Target, 3′-5′ exonuclease from Corynebacterium (possibly one domain of it): MDIETTGLDPHSDRIIEIAATRIVNGRVTESFHTLVNPAVRLSPFITDLTGLSDGLLATAPRFEEITDELTAFLHLDGSIPGDTTPAENLSPAQDSATDTLVGHNVQFDYAFLQSELIRAALATDQAYRPYTPRLLCTAEAARALIPREKVGRYRLDRLAELLNTAHKPRHRAQADVAATMDLVVELSKLPIEV
Starting binder, a nanobody (VHH), with both chains numbered sequentially: QVQLQESGGGLVQAGGSLRLSCAASGNTSGIFLVGWYRQAPGKEREFVASILFEINTNYADSVKGRFTISRDNAKNTVYLQMNSLKPEDTAVYYCAVLDFGGPGNTRVDDYWGQGTQVTVSS

Computed backbone of the complex, before any changes:
Amino acid sequence: MDIETTGLDPHSDRIIEIAATRIVNGRVTESFHTLVNPAVRLSPFITDLTGLSDGLLATAPRFEEITDELTAFLHLDGSIPGDTTPAENLSPAQDSATDTLVGHNVQFDYAFLQSELIRAALATDQAYRPYTPRLLCTAEAARALIPREKVGRYRLDRLAELLNTAHKPRHRAQADVAATMDLVVELSKLPIEV
Amino acid sequence: QVQLQESGGGLVQAGGSLRLSCAASGNTSGIFLVGWYRQAPGKEREFVASILFEINTNYADSVKGRFTISRDNAKNTVYLQMNSLKPEDTAVYYCAVLDFGGPGNTRVDDYWGQGTQVTVSS
Repeated sequence: MDIETTGLDPHSDRIIEIAATRIVNGRVTESFHTLVNPAVRLSPFITDLTGLSDGLLATAPRFEEITDELTAFLHLDGSIPGDTTPAENLSPAQDSATDTLVGHNVQFDYAFLQSELIRAALATDQAYRPYTPRLLCTAEAARALIPREKVGRYRLDRLAELLNTAHKPRHRAQADVAATMDLVVELSKLPIEV
Repeated sequence: QVQLQESGGGLVQAGGSLRLSCAASGNTSGIFLVGWYRQAPGKEREFVASILFEINTNYADSVKGRFTISRDNAKNTVYLQMNSLKPEDTAVYYCAVLDFGGPGNTRVDDYWGQGTQVTVSS
């Protein structure tokens, strides 16, 4: 998963782009992508960084308008696309798979998703359903595999260059998800030593 | 906290086969990368094979087509099937893992087993 935002603070800033890809048994089974109308103006810095404009985002849905599709994609309603097992028939003895949210500095994306889901639940007078995935941060995986002196900072663009990923990040959510997916595969080829 | 135990090593003739096992115990739900490494006497430890989750496998060139890594999630065990063994495969074989934390924790740590001896006679 990757997001673009109006800034760095999940409490005062808003999501403007979401991209995520679901992988099951090494295969892409679903993709999710949307622009989001933040209902605030972008700074010139964010406009220059992402190439997104106030005019473009004004035509995009608000976050509360995409929550049903997003929660279905995240499997928060208990449905699992492609799984024929009814949710009400799952036995306590069955070991059900827990989704892992994978991303570069994924705590950032997670904090924004929580803030937006809580805000949307309040705005629509609906009960908030907690989103508590396991998190695999590709920056932390890179720290475990690559000495700091080789990379300096564990930024997605630096790691994509160092490992020569097929997709390059460009501060747009779909491109950055593709680069992050390549990064996970390239990191797995590195030795677990030192 | 993850503990690893290798087994299945031993003495075998050249051209023979062995299957190594790496059993994981403790908090194993965050294990996402598992690797096999070997160290021959007087040599540095070298990569043999790895598996990312249950899907992406990688092999050292010296073992491609002879060795196969696989995972059994029900037993929390990773296997290395070693076929067409050569005297050059003689080493101590180690398993190692990368593990990520629980919900809201992104720290990644590595864990190593104690190793198992494989000896291939000519």

Every structure and every effect on binding described here is presumably a reasonable guess from a structure prediction model, not a measured result.

### Mutant 1: E54→N

This edit replaced an acidic residue in CDR2 with a neutral, polar one. Predicted affinity increased, so N54 was carried forward into the reference. The contacts don't explain the gain: neither E54 nor N54 held a steady contact with the target, and the mutant even lost a hydrogen bond from the backbone of the binder's G104 to the target's Q107. The loss of a negative charge may have helped, but nothing at the interface shows how.

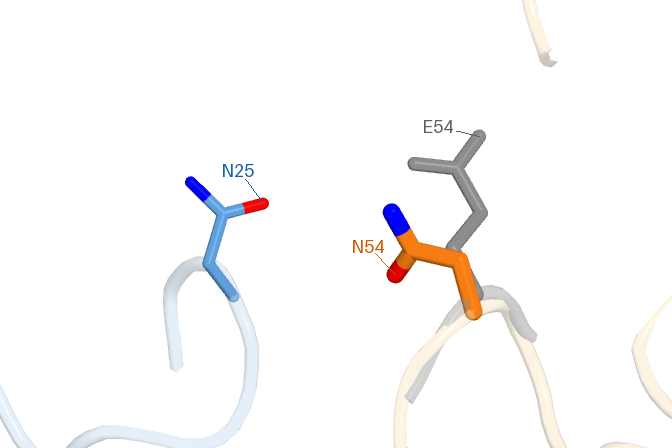
E54→N in CDR2, with the old side chain in gray, the new one in orange and the target's N25 in blue. These views use one predicted model apiece and draw its polar contacts as dashes; the description keeps to bonds found in a majority of the models.

### Mutant 2: F32→L

F32 is in CDR1, and the edit exchanged its aromatic ring for a smaller, still greasy side chain. The mutant was predicted to bind far more weakly, and the reference kept F32. In the reference, F32 rested against the target's L136, on a strand, and A141, on a helix. The model could not place L32 with any confidence, so both contacts were in doubt. Leucine is just as hydrophobic in character, so the likelier problem is the lost size and aromatic surface.

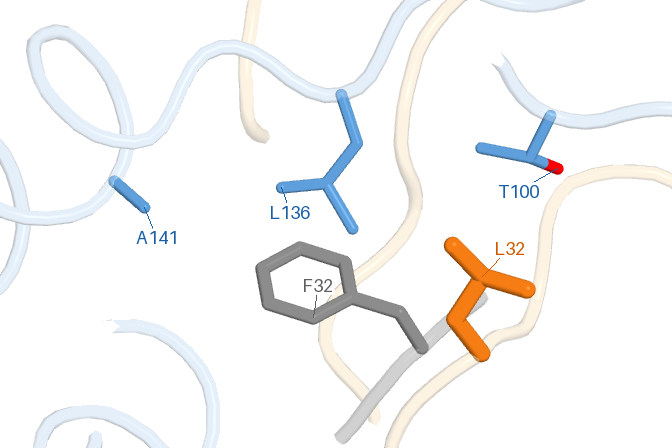
F32→L in CDR1, beside the target's T100, L136 and A141.

### Mutant 3: G101→S

This edit gave G101, in CDR3, a small polar side chain. By the model, the mutant was much less likely to bind, and the reference was unchanged. G101 had used its backbone to hydrogen-bond to the target's R134, a strand residue. S101 had no reliable position in the model, and that bond was no longer seen. Even a small side chain may be unwelcome here.

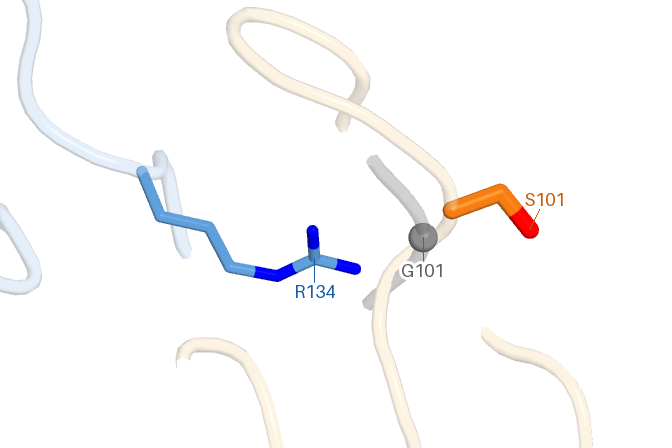
G101→S in CDR3, beside the target's R134.

### Mutant 4: L52→H/I55→Q

Both edits fell in CDR2, and both put a more polar side chain where a greasy one had been. The predicted effect was strongly negative, and neither edit was kept. L52 had packed against the target's V184, V185 and S188, near the end of its chain; H52 kept only S188. I55 had covered N25 and G26 in a target loop; Q55 kept only N25. F32 also lost its contact with the target's A141, while the backbone of F100 gained a hydrogen bond to R134. Greasy contact was probably worth more than added polarity, but the pair can't show which edit did more harm.

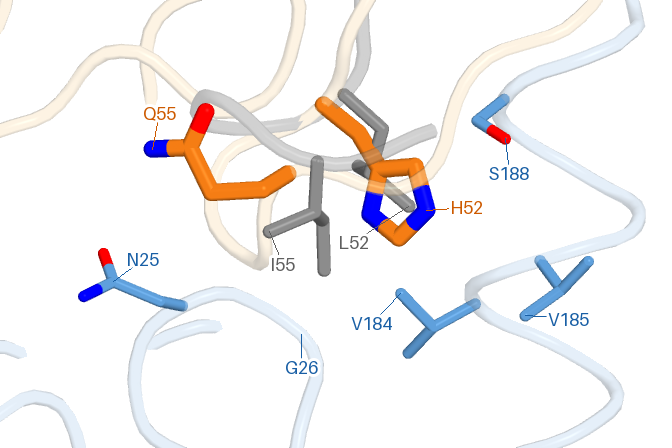
L52→H/I55→Q in CDR2, beside the target's N25, G26, V184, V185 and S188.

### Mutant 5: G101→L

Here G101 in CDR3 received a large, greasy side chain. The edit was predicted to be very harmful, and G101 stayed in the reference. As with serine, the backbone hydrogen bond to the target's R134 disappeared, and the model gave no trustworthy placement for the new residue. Since a polar and a greasy side chain both failed, the trouble may lie in having a side chain at all.

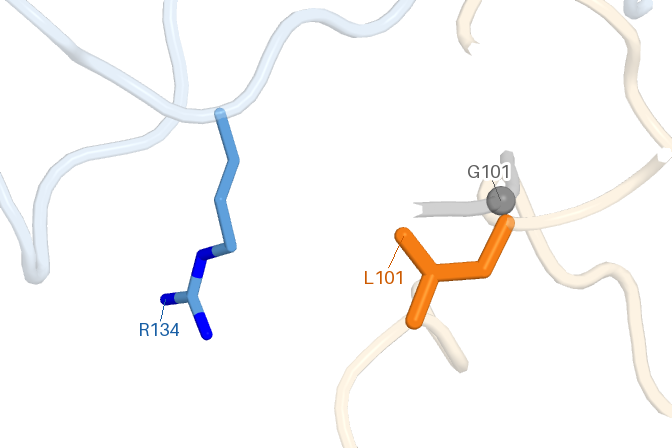
G101→L in CDR3, beside the target's R134.

### Mutant 6: T57→E

T57 sits in CDR2, and the edit swapped a small, neutral side chain for a longer, acidic one. It was predicted to be harmless, with affinity about the same as the reference's, and it was not carried forward. Neither T57 nor E57 made a steady contact with the target, which fits the lack of any clear effect.

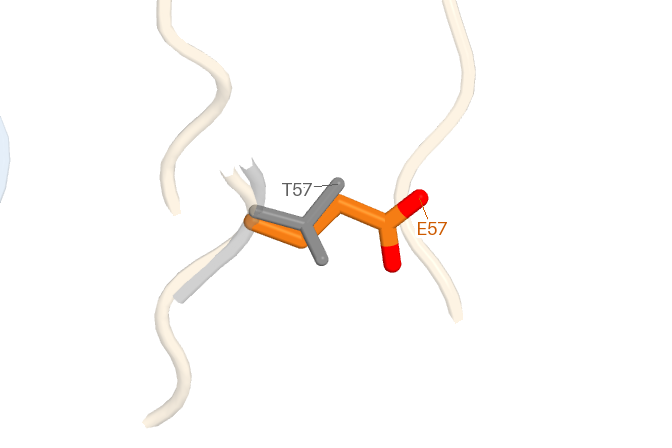
T57→E in CDR2, with no target residue close enough to be drawn.

### Mutant 7: D110→L

This edit turned an acidic residue late in CDR3 into a greasy one. Predicted affinity decreased sharply, and D110 remained. Both side chains packed against I192, in the loop at the end of the target's chain, so the direct contact survived. Elsewhere, L33 and L98 lost their own contacts with I192, and F32 lost A141. The framework's F47 did gain P191, and the backbone of F100 gained a hydrogen bond to R134. Leucine may have disturbed the neighbors that share I192.

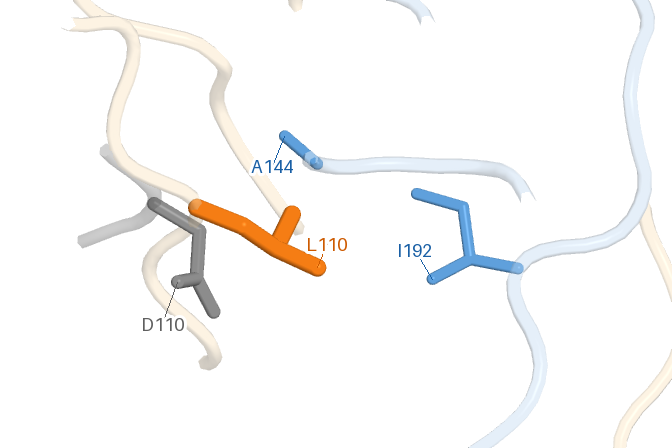
D110→L in CDR3, beside the target's A144 and I192.

### Mutant 8: G101→F

The third edit at G101 introduced a bulky aromatic ring. The mutant was predicted to bind much more weakly, and the reference stood. F101 only grazed the target's L135, and the backbone hydrogen bond to R134 was gone. A new contact between the binder's A96 and the target's I192 did not make up for this. The result fits the idea that side chains are poorly tolerated at this position.

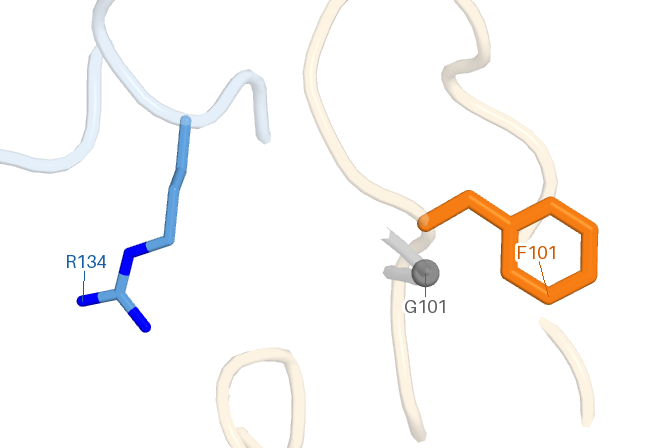
G101→F in CDR3, beside the target's R134.

### Mutant 9: G101→D

This time G101 became an acidic residue, which might have been expected to suit the positive charge of the target's R134. Even so, the predicted effect was strongly negative, and glycine was retained. The backbone hydrogen bond to R134 was lost, and D101 could not be positioned with confidence. Opposite charge apparently did not outweigh the cost of adding a side chain.

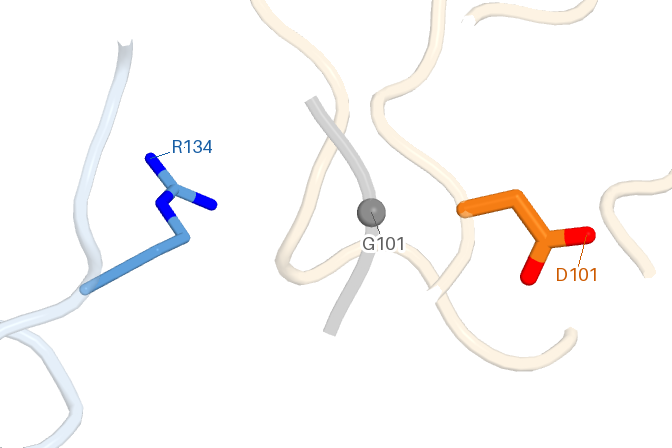
G101→D in CDR3, beside the target's R134.

### Mutant 10: N54→L/N58→T

Both edits were in CDR2: one made the recently introduced N54 greasy, the other shortened N58. By the model, the mutant was far less likely to bind, and neither edit entered the reference. N54 had no steady contact to lose, but N58 had packed against the target's K189, on a helix. Neither new side chain was placed reliably. Losing the contact with K189 may have contributed, though the two edits can't be separated.

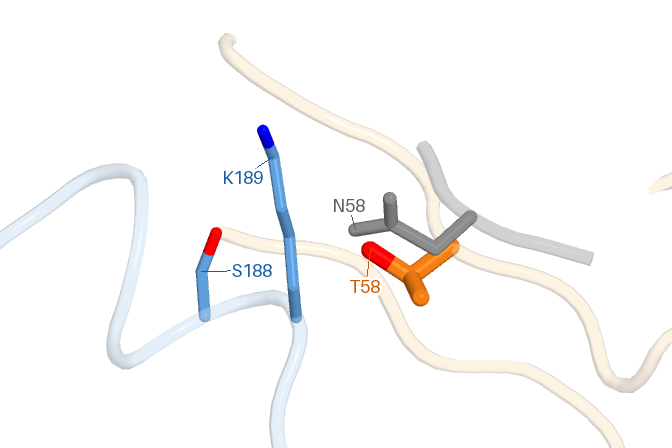
N58→T in CDR2, beside the target's S188 and K189.

### Mutant 11: S29→G/N56→R

One edit removed a small polar side chain from CDR1; the other put a long, positively charged one in CDR2. Predicted affinity increased, and both G29 and R56 joined the reference. S29 had hydrogen-bonded to the target's R134, which G29 merely brushed. N56 had scarcely met V185, whereas R56 packed firmly against it. A96 also gained a contact with I192, while S50 lost its hydrogen bond to the backbone of S188. The longer reach of arginine is a plausible source of the gain, but the edits were never tested apart.

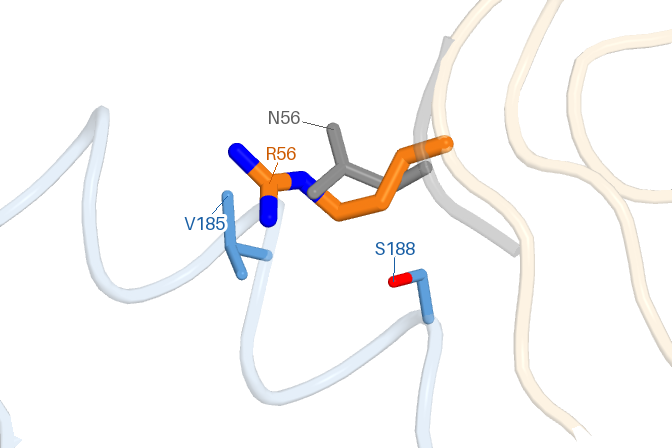
N56→R in CDR2, beside the target's V185 and S188.

### Mutant 12: V108→H

V108, in CDR3, exchanged a compact, greasy side chain for a polar ring. The mutant was predicted to bind far more weakly, and V108 was kept. It had packed against the target's E140, A141 and A144, all on one helix. H108 kept the first two, lost A144, and added L136 and a hydrogen bond to the backbone of C137. The contact list alone would not have foretold such a large loss; perhaps the more polar ring suits the alanines poorly.

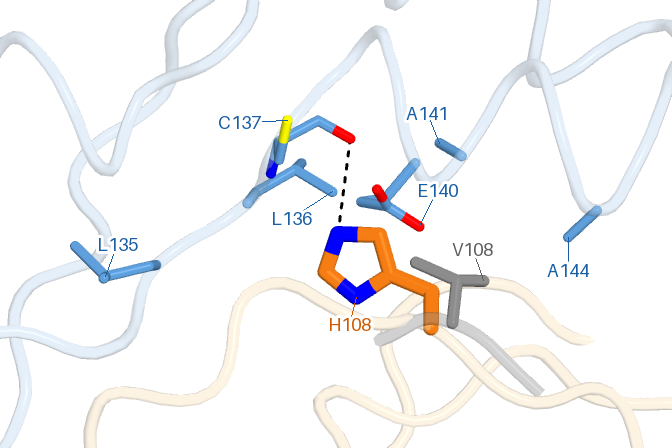
V108→H in CDR3, beside the target's L135, L136, C137, E140, A141 and A144.

### Mutant 13: I55→S

This edit cut I55, in CDR2, down to a small polar side chain. It was predicted to be very harmful, so the reference held on to isoleucine. I55 had packed against the target's N25 and G26, and S55 had no dependable placement there. As a single edit, it shows that this position matters in its own right, probably because serine offers too little greasy surface.

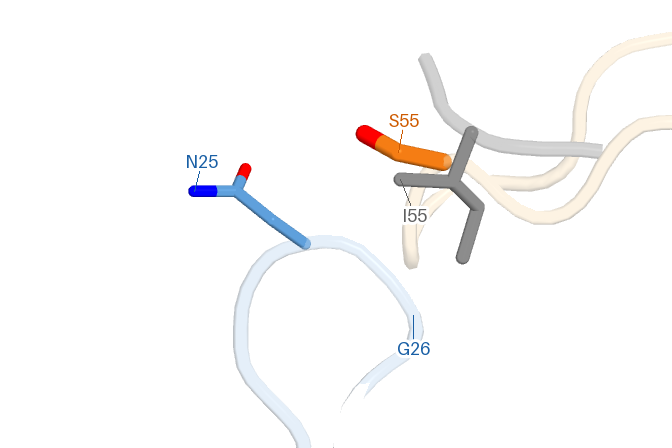
I55→S in CDR2, beside the target's N25 and G26.

### Mutant 14: A96→Y

A96 lies at the start of CDR3, and the edit replaced its tiny side chain with a large aromatic one. Predicted affinity fell steeply, and A96 stayed. Its contact with the target's I192 gave way to one between Y96 and L145. L33 and L98 also lost I192, and V108 lost A144. F47 gained P191, and S50 regained its hydrogen bond to the backbone of S188, without rescuing the mutant. Tyrosine's bulk may have been too much for this crowded spot.

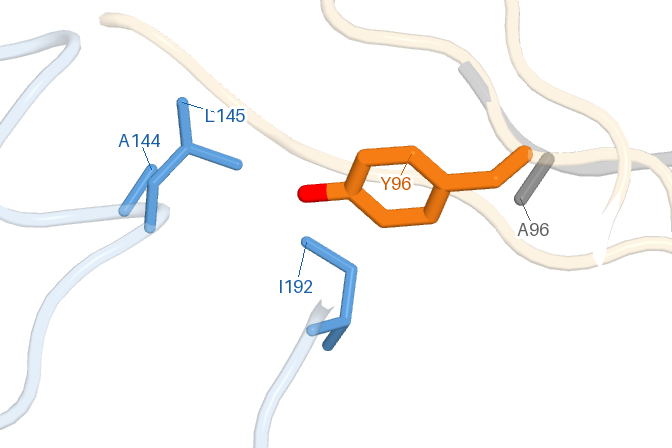
A96→Y in CDR3, beside the target's A144, L145 and I192.

### Mutant 15: D110→K

This edit reversed the charge at D110, in CDR3. The mutant was predicted to bind more tightly, and K110 entered the reference. K110 kept the contact with I192 and added a hydrogen bond from its side chain to the backbone of the target's E193. The framework's W112 also gained a contact with E193. Lysine probably succeeds where leucine did not because it is long and can still hydrogen-bond; its positive charge may also suit the acidic E193.

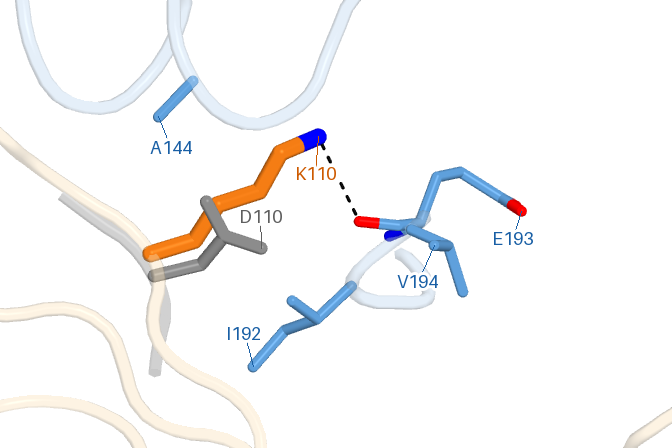
D110→K in CDR3, beside the target's A144, I192, E193 and V194.

### The best design

The last reference is the best design overall. It differs from the start by S29→G, E54→N, N56→R and D110→K, and its predicted affinity is far higher.

Final binder: QVQLQESGGGLVQAGGSLRLSCAASGNTGGIFLVGWYRQAPGKEREFVASILFNIRTNYADSVKGRFTISRDNAKNTVYLQMNSLKPEDTAVYYCAVLDFGGPGNTRVDKYWGQGTQVTVSS

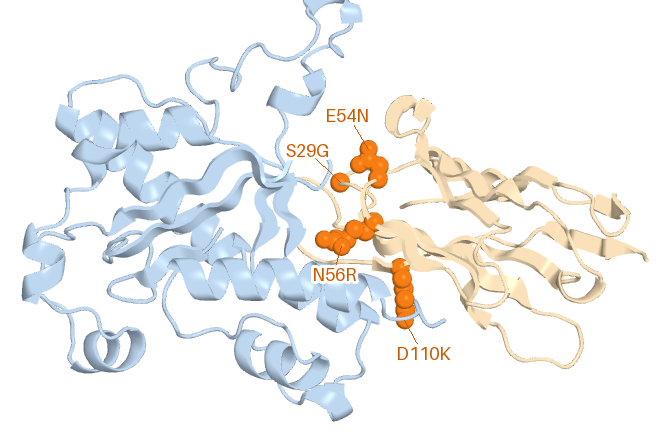
The whole final complex, with the target in pale blue, the binder in pale orange and the side chains that differ from the start as orange spheres.

### What this target wants from a binder

The predictions favor a largely greasy surface with a few well-placed polar groups. F32 should stay aromatic, against the target's L136 and A141. I55 should stay greasy over N25 and G26, and V108 compact and greasy against the helix with A141 and A144. L52 probably belongs with them, though it was only tested alongside I55→Q.

G101 should remain glycine: small, large, aromatic and acidic side chains all failed there. A96 should stay small, judging by the one replacement tried. Position 110 favors lysine, which reaches the end of the target's chain, over aspartate, and both over leucine.

In CDR2, arginine at 56 looks useful against V185, but its share of the gain is unproven because S29→G came with it. Asparagine at 54 is favored over glutamate for reasons the contacts don't reveal, and N58 is best left alone until it is tested separately. What to avoid, then, is polar replacements in the greasy patches, any side chain at 101 and extra bulk at 96.